# Shaping a minibinder for a RecX family regulator

The target is a RecX family transcriptional regulator from Staphylococcaceae, possibly one domain of it: MLKITKLEVQKKNKERLNLFINNEFEMGIDQATYIYFNLRKDLEITKSKLQEIKDYDQYRQALNQAIVYLSHKKRTKYEVEKYLTDKEYGSDLIDRVIEYCQSNKYIDHKDYIESLKNTILKTTDKGTYHFERVANEKGLGHDFV

The starting binder has 69 residues: EEERRRRRRRRDDDYDEEEEERKRILIAHYSFFIKQLLERLKQISEEEQEPVIELLLHDFKKFIELLNQ

Computed backbone of the complex, before any changes:
Amino acid sequence: MLKITKLEVQKKNKERLNLFINNEFEMGIDQATYIYFNLRKDLEITKSKLQEIKDYDQYRQALNQAIVYLSHKKRTKYEVEKYLTDKEYGSDLIDRVIEYCQSNKYIDHKDYIESLKNTILKTTDKGTYHFERVANEKGLGHDFV
Amino acid sequence: EEERRRRRRRRDDDYDEEEEERKRILIAHYSFFIKQLLERLKQISEEEQEPVIELLLHDFKKFIELLNQ
């Protein structure tokens, strides 16, 4: 059995904690991971549970990066996938992030298409042709018009 | 030049709408954690509260900053 001996908020990133097991630093974790597993000092966990914590925390790191990325601009699923792939996250984890973001309407292709259409129609005489070209570049295809 | 001025004006209007929508994403994010941390605070002993309080102070500061933008 492994014992959690300390949990402390990081000095430089107040949304993460340092997890200590058997008096040795194990890893940083996101506050989401801390809450989800109800982690606390003196909790005893198996090695299997520790691996589960590590896997979840990696997912939360990717999700937080996606949320920040989405907070700066509307993004398509393709753009978020590419962003996370460029950060070297695995495809299964990226799929979980995308599913979460779609479920919470952080990614909404219909809304994205409407915003793109309105912007292009307001700013160019070539509206329909330009819209289709830009939509294809963003991975939306012709059928969604 | 006239086209660029028109695009800037339209972009400013669109920017305000997009900025408010994106603030909502971050506001929801911090609101969720504030609620979760408050609930946890009720369930733990006093000596376990310090990390929760530190997280709450940070998240609440971020939440208030976003509301005041």
């Amino acid at each position: 059995m492994l014992k959690i001996t300390k949990l402390e908020v990081q000095k430089k990133n107040k949304e993460r904690l340092n997890l200590f097991i058997n008096n040795e630093f194990e890893m940083g974790i996101d506050q989401a991971t801390y809450i989800y597993f109800n982690l606390r000092k003196d909790l005893e966990i198996t090695k299997s549970k520790l691996q589960e914590i590590k896997d979840y925390d990696q997912y939360r790191q990717a999700l937080n990066q996606a949320i920040v990325y989405l907070s700066h601009k509307k993004r398509t699923k393709y753009e978020v996938e590419k962003y996370l792939t460029d950060k070297e996250y695995g495809s299964d984890l990226i799929d979980r992030v995308i599913e979460y973001c779609q479920s919470n309407k952080y990614i909404d292709h219909k809304d994205y298409i409407e915003s793109l259409k309105n912007t292009i129609l307001k700013t160019t005489d070539k509206g329909t042709y330009h819209f289709e070209r830009v939509a294809n570049e963003k991975g939306l295809g012709h059928d969604f018009v | 030049e006239e086209e660029r001025r028109r695009r800037r004006r339209r972009r400013d209007d669109d920017y305000d709408e997009e900025e408010e929508e994106r603030k909502r994403i971050l506001i929801a994010h911090y609101s969720f954690f504030i609620k979760q941390l408050l609930e946890r605070l009720k369930q733990i002993s006093e000596e376990e509260q310090e990390p929760v309080i530190e997280l709450l102070l940070h998240d609440f500061k971020k939440f208030i900053e976003l509301l005041n933008q």

The binder's two helices meet a site that includes the target's Val9–Leu17 region, its Gln31–Arg40 segment and its Ile67–Lys74 stretch. All structures and binding changes here are computed predictions, not observations.

Each mutant adds several binder substitutions to the running best, initially the starting design, and is compared with it. Explanations are therefore inferences.

## Helix 1 and its polar neighbours

Q: What happens with glutamate 21 to tyrosine, tyrosine 30 to arginine and glutamate 54 to tryptophan?

A: The modelled interaction gets weaker. Binder position 21 trades its salt bridge with target Lys74 for a hydrogen bond to target Tyr106's backbone. Arg30 pairs with target Glu15 but loses the tyrosine's packing, which may matter more. Trp54 simply keeps the contact with target Val9.

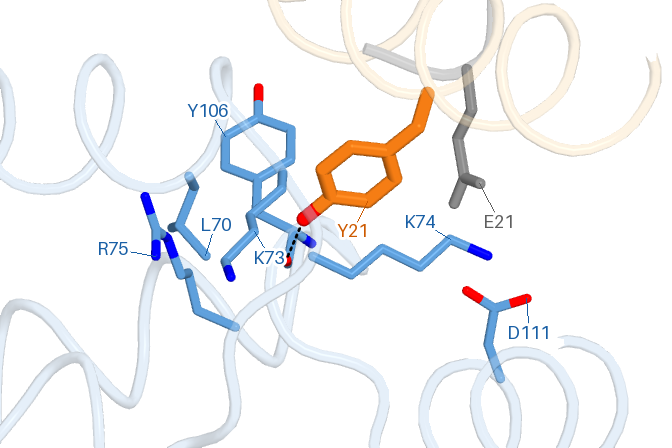
Glutamate 21 to tyrosine, with the old side chain gray, the new one orange, and target residues including Lys74 and Tyr106 blue. The close-ups each come from a single predicted structure, whose polar contacts are dashed; some don't hold up in repeat predictions, and the text doesn't count them.

Q: What about arginine 22 to leucine, phenylalanine 33 to aspartate and proline 51 to leucine?

A: The modelled interaction becomes far weaker. Binder Leu22 cannot keep arginine's hydrogen bond to target His72's backbone. Asp33 hydrogen-bonds to target Gln31 but abandons target Ala32 and Ile35, a nonpolar patch probably unsuited to charge. Leu51's added packing around target Leu7 does not compensate.

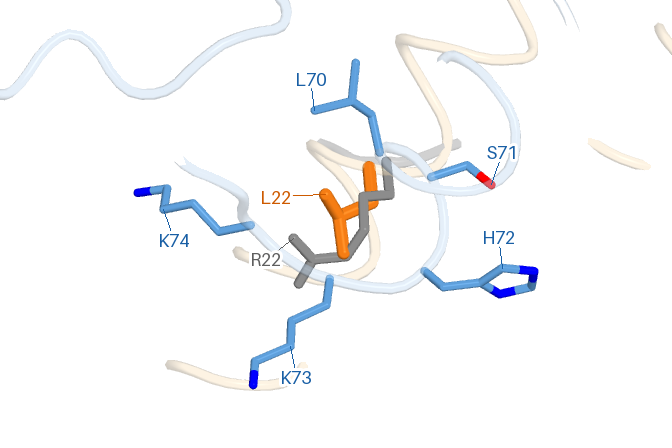
Arginine 22 to leucine beside target Ser71, His72 and Lys73.

Q: How do arginine 10 to glutamine, aspartate 14 to glutamate and aspartate 59 to glutamine fare?

A: The modelled interaction stays about the same, so the running best stands. Binder Glu14 preserves the salt bridge to target Lys122. Gln59 keeps the hydrogen bond to target Gln31 while removing a negative charge near target Glu15. Position 10 has no lasting contact either way.

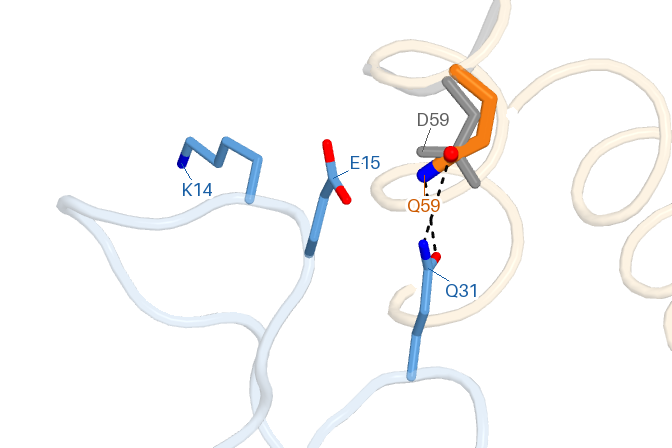
Aspartate 59 to glutamine near target Glu15 and Gln31.

Q: What follows from glutamate 21 to leucine, tyrosine 30 to phenylalanine and glutamine 36 to tyrosine?

A: The modelled interaction weakens sharply, and the binder cannot be placed reliably. Leu21 cannot form a salt bridge with target Lys74, and Phe30 lacks a hydroxyl for target Glu15. Tyr36 adds bulk where glutamine rested on target Ile35. Any of these could contribute.

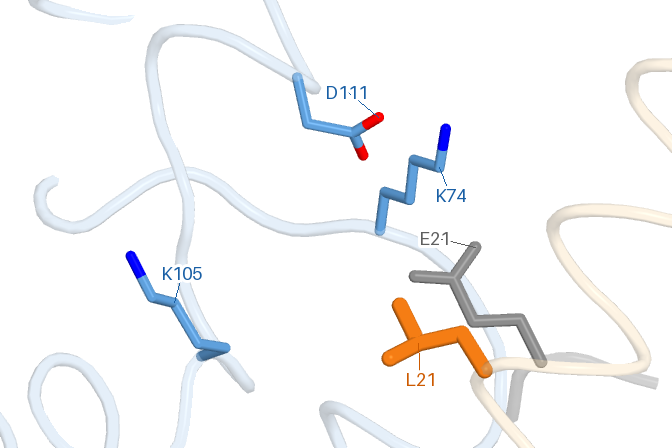
Glutamate 21 to leucine near target Lys74 and Asp111.

Q: What do arginine 7 to glutamine, isoleucine 25 to phenylalanine and alanine 28 to serine do?

A: They make the modelled interaction much weaker. Binder Ile25 fits against target Leu70 and Tyr106; the larger Phe25 exchanges Leu70 for Ile67, suggesting a poorer fit. Ser28 loses alanine's faint touch on target Tyr106, and position 7 remains uninvolved.

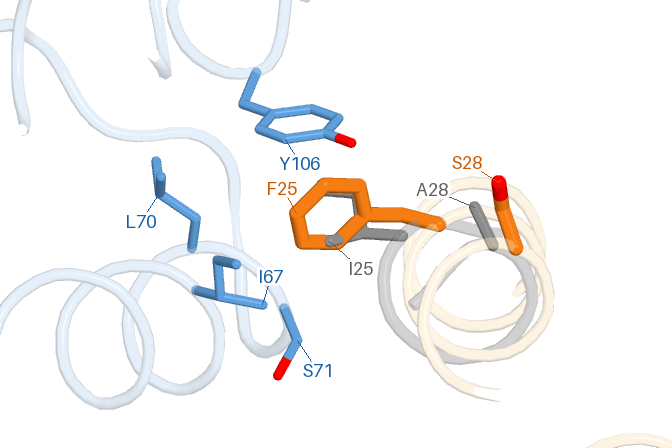
Isoleucine 25 to phenylalanine and alanine 28 to serine, with target Ile67, Leu70 and Tyr106.

Q: And arginine 7 to leucine, arginine 22 to glutamate and glutamate 54 to phenylalanine?

A: The result is a weaker modelled interaction. Binder Glu22 still lies against target Ser71–Lys73, its backbone partner switching from His72 to Lys73. Phe54 retains target Val9, and Leu7 makes no steady contact. These small shifts do not clearly explain the loss.

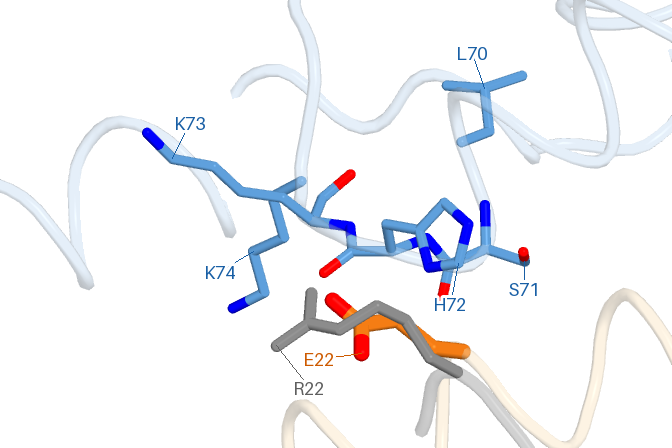
Arginine 22 to glutamate beside target Ser71, His72 and Lys73.

## Helix 2 and the packing on helix 1

Q: What comes of glutamate 48 to aspartate, leucine 57 to arginine and histidine 58 to tyrosine?

A: The modelled interaction gets stronger, and this mutant becomes the running best, carrying all three substitutions forward. Binder Tyr58, like histidine, packs against target Lys14 and Glu15 and hydrogen-bonds to the latter. The shorter Asp48 only grazes target Arg40, and Arg57 has no stable partner. Binder Glu21 and Asp59 no longer sit close to like charges, which may help, but the cause is unclear.

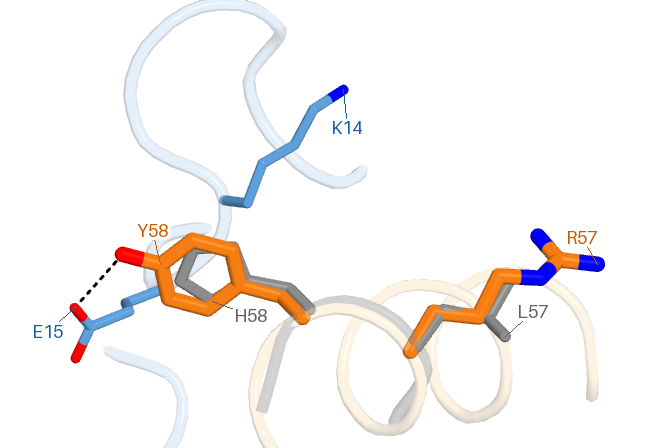
Histidine 58 to tyrosine and leucine 57 to arginine, with target Lys14 and Glu15.

Q: What is the effect of isoleucine 25 to valine, histidine 29 to alanine and leucine 37 to phenylalanine?

A: The modelled interaction is far weaker, with no dependable binding arrangement. Shrinking binder positions 25 and 29 plausibly leaves gaps against target Leu70, Tyr106 and Ile67. Phe37 may crowd target Ile35, where leucine packed.

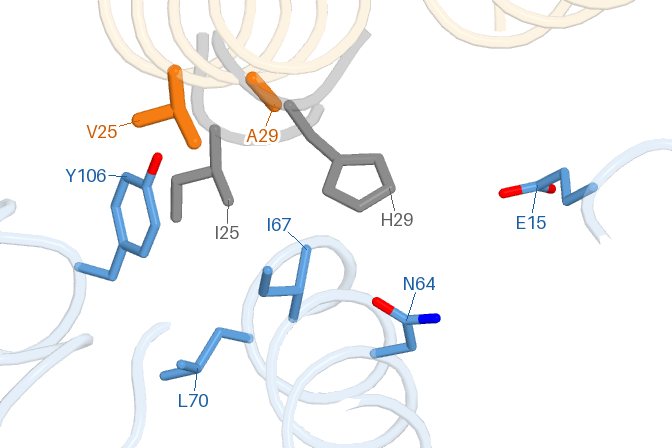
Isoleucine 25 to valine and histidine 29 to alanine, laid onto the earlier design's pose near target Ile67, Leu70 and Tyr106.

Q: How about isoleucine 25 to phenylalanine, leucine 26 to methionine and leucine 55 to arginine?

A: A much weaker modelled interaction results, and the binder's position is uncertain. Binder Leu55 nestles among target Val9, Glu15, Leu17, Gln31 and Tyr34, a largely hydrophobic pocket where arginine could be costly to bury. The other substitutions alter side chains that packed on target Leu70 and Ser71.

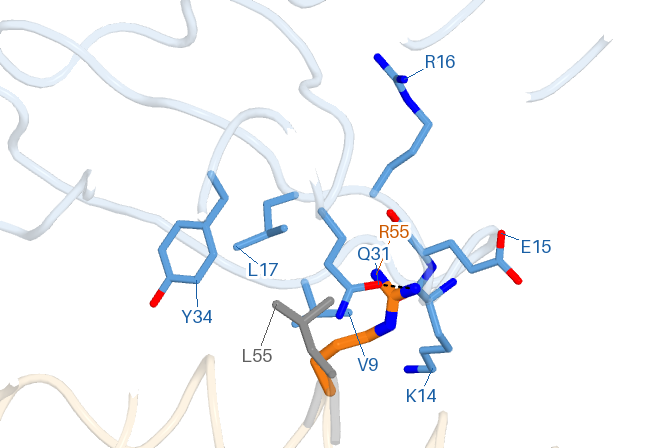
Leucine 55 to arginine among target Val9, Leu17 and Tyr34.

Q: What happens with phenylalanine 33 to leucine, proline 51 to isoleucine and leucine 55 to phenylalanine?

A: The modelled interaction gets far weaker. Binder Phe55 reaches further, to target Lys14 and Arg16, and Ile51 packs on target Leu7 and Tyr34. However, Leu33 loses target Ala32 and Ile35, and binder Tyr30 loses target Glu15. Extra bulk in one place may unseat contacts elsewhere.

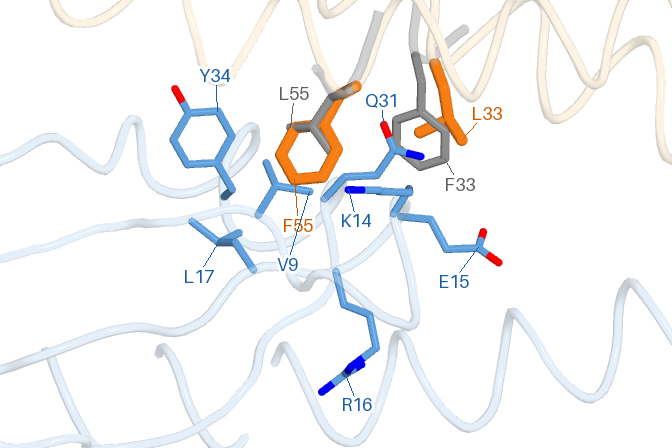
Leucine 55 to phenylalanine and phenylalanine 33 to leucine, with target Val9, Glu15, Gln31 and Tyr34.

Q: Where do tyrosine 30 to isoleucine, glutamate 54 to leucine and leucine 55 to tyrosine lead?

A: They greatly weaken the modelled interaction, leaving no trustworthy placement. Binder Ile30 cannot hydrogen-bond to target Glu15, Leu54 removes a charge beside target Val9, and Tyr55 may be too large for leucine's pocket.

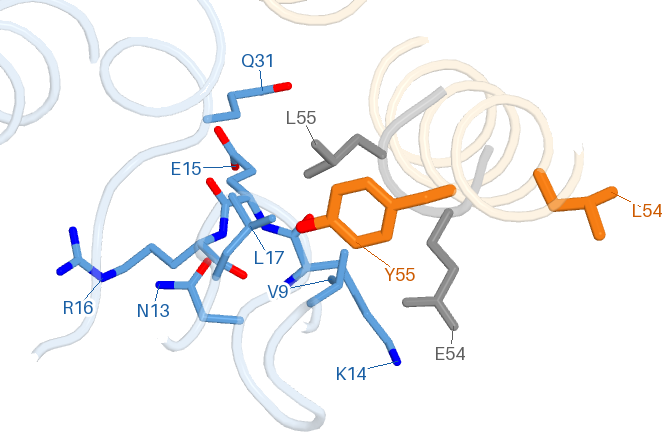
Leucine 55 to tyrosine and glutamate 54 to leucine, laid onto the earlier design's pose near target Val9, Glu15 and Leu17.

## Around the target's Tyr34 and Asn38

Q: What do arginine 22 to glutamate, arginine 40 to methionine and proline 51 to isoleucine do?

A: The modelled interaction weakens. Binder Glu22 retains only target Ser71 from arginine's broad contact. Met40 packs on target Tyr34 and Ile35 but gives up hydrogen bonds to target Asn38 and the nearby backbone. Ile51 again meets target Leu7 and Tyr34. The loss at position 22 is a plausible contributor.

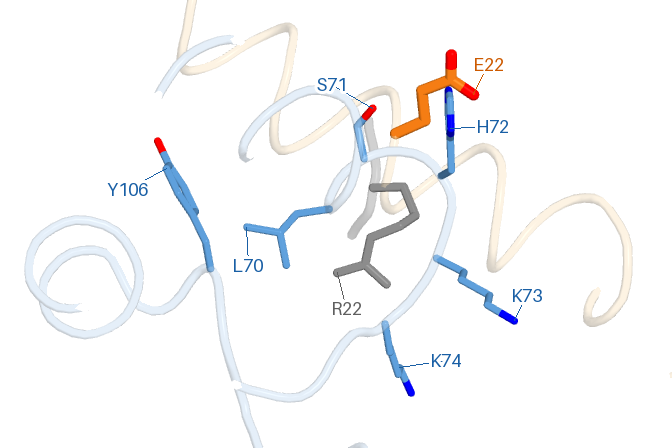
Arginine 22 to glutamate beside the target's Leu70–Lys74 stretch.

Q: How do isoleucine 25 to arginine, histidine 29 to lysine and arginine 40 to tyrosine fare?

A: The modelled interaction is much weaker, and no convincing complex emerges. Binder Arg25 and Lys29 bring charges to positions that faced target Leu70 and Ile67, probably a poor match. Tyr40 replaces the arginine against target Tyr34, but its own effect cannot be separated.

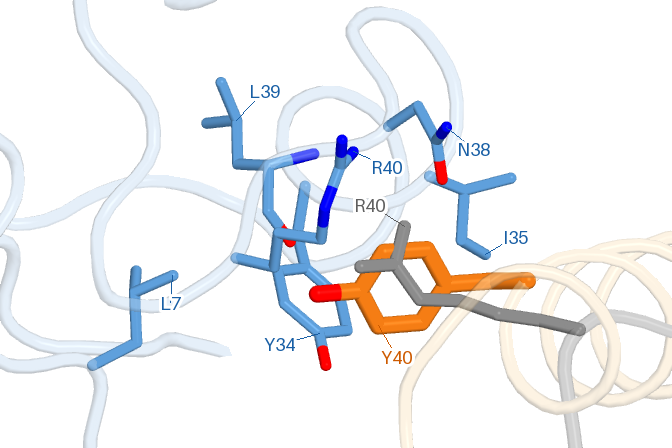
Arginine 40 to tyrosine, laid onto the earlier design's pose near target Tyr34 and Asn38.

Q: What about arginine 40 to phenylalanine, tyrosine 58 to histidine and aspartate 59 to asparagine?

A: The modelled interaction strengthens, and all three substitutions pass into the new running best. Binder Phe40 loses arginine's hydrogen bonds but still packs on target Tyr34 and Asn38, while binder Ile44 gains contact with target Arg40. The restored His58 keeps tyrosine's contacts, and Asn59 hydrogen-bonds to target Gln31 without carrying a charge. Nonpolar packing may suit this spot, though no substitution can be credited alone.

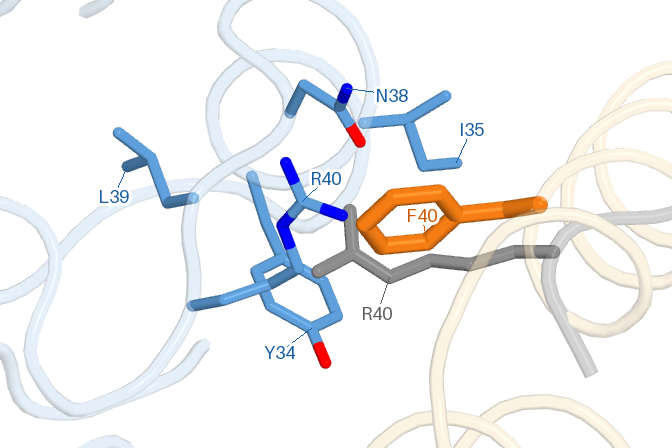
Arginine 40 to phenylalanine beside target Tyr34 and Asn38.

## The Ser71 stretch and the interface edges

Q: What follows from arginine 22 to methionine, alanine 28 to leucine and tyrosine 30 to aspartate?

A: The modelled interaction becomes far weaker, with the binder's placement unresolved. Binder Met22 cannot reproduce arginine's hydrogen bond to target His72's backbone, Leu28 adds bulk near target Tyr106, and Asp30 could repel target Glu15.

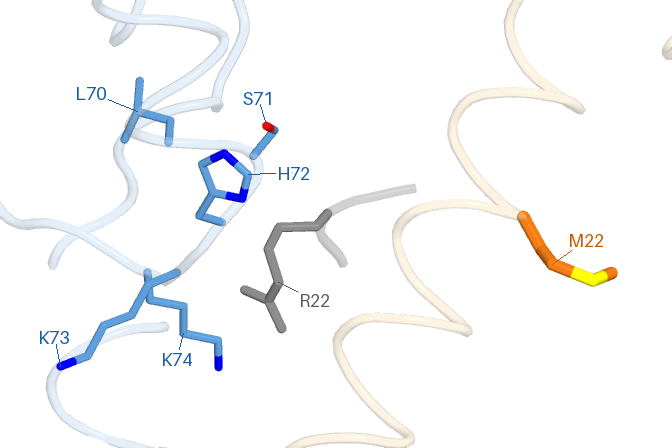
Arginine 22 to methionine, laid onto the earlier design's pose beside target Ser71, His72 and Lys73.

Q: And alanine 28 to aspartate, glutamine 36 to methionine and aspartate 48 to glutamate?

A: The modelled interaction is essentially unchanged, and the running best stays. Binder Asp28 still brushes target Tyr106, Met36 packs on target Ile35 as glutamine did, and Glu48 keeps target Arg40. These positions seem to allow some latitude.

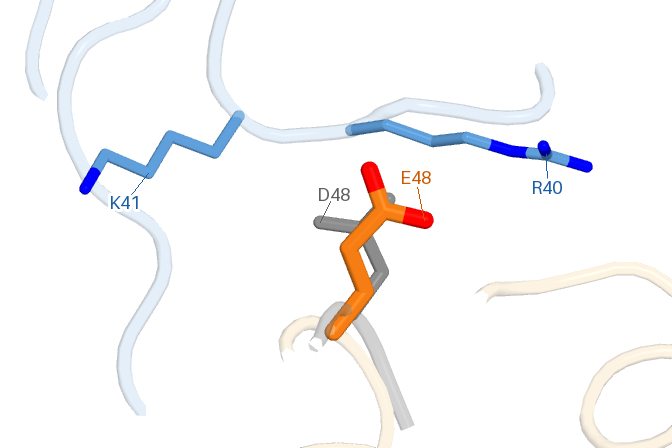
Aspartate 48 to glutamate near target Arg40 and Lys41.

Q: What comes of arginine 10 to glutamine, arginine 22 to tyrosine and asparagine 59 to serine?

A: The modelled interaction gets weaker. Binder Tyr22 keeps target Ser71 but loses His72 and Lys73. Ser59 appears too short to hydrogen-bond to target Gln31. Both losses may matter, whereas Gln10 has no lasting contact.

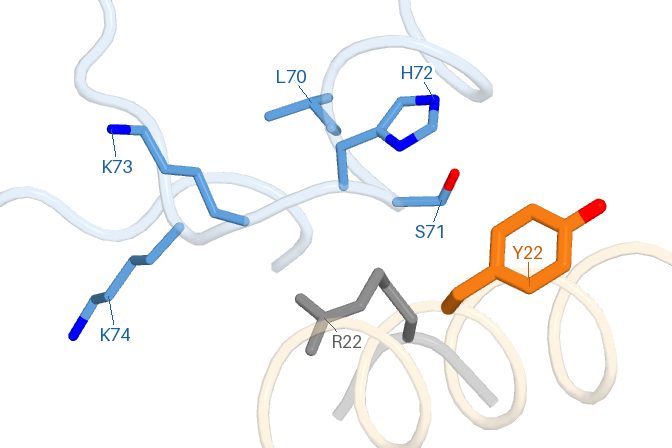
Arginine 22 to tyrosine beside target Ser71, His72 and Lys73.

Q: What happens with alanine 28 to aspartate, serine 45 to glycine and glutamate 65 to isoleucine?

A: The modelled interaction holds about level, so none is carried forward. Binder Asp28 only skims target Tyr106, and positions 45 and 65 make no steady target contact before or after.

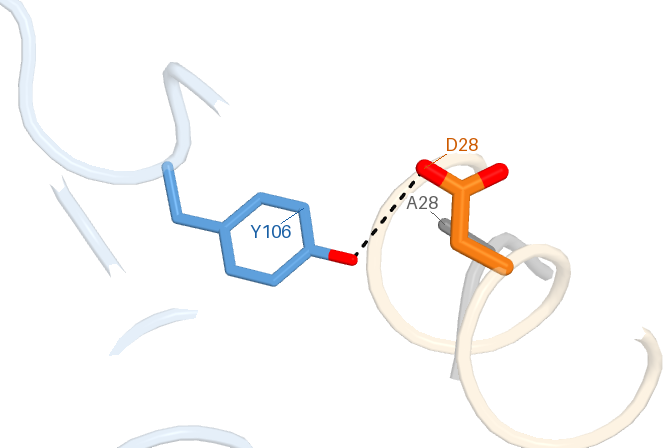
Alanine 28 to aspartate near target Tyr106.

## The whole interface

The overall best design is: EEERRRRRRRRDDDYDEEEEERKRILIAHYSFFIKQLLEFLKQISEEDQEPVIELLRHNFKKFIELLNQ

It differs from the start by arginine 40 to phenylalanine, glutamate 48 to aspartate, leucine 57 to arginine and aspartate 59 to asparagine. Its modelled interaction is stronger, and its interface is confidently predicted.

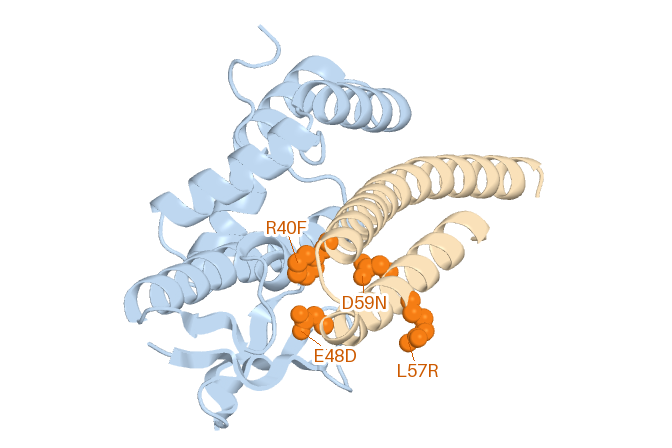
The final complex, target pale blue and binder pale orange, with side chains that differ from the start as orange spheres.

The predictions favor closely fitting hydrophobic side chains: binder Ile25 against target Leu70 and Tyr106, Phe33 against target Ala32 and Ile35, and Leu55 in the target's Val9–Leu17–Tyr34 pocket. Every mutant altering one of these has a far weaker modelled interaction, though always alongside other substitutions. Binder Phe40 fits against target Tyr34.

Around these, the predictions favor binder Arg22 along target Ser71–Lys73, and hydrogen-bonding rings facing target Glu15: tyrosine at 30, and histidine or tyrosine at 58. Position 59 suits an amide that reaches target Gln31, and position 14 an acid for target Lys122.

They argue against charging or resizing the central hydrophobic side chains, replacing binder Arg22 or Tyr30, and assuming that extra bulk improves the fit.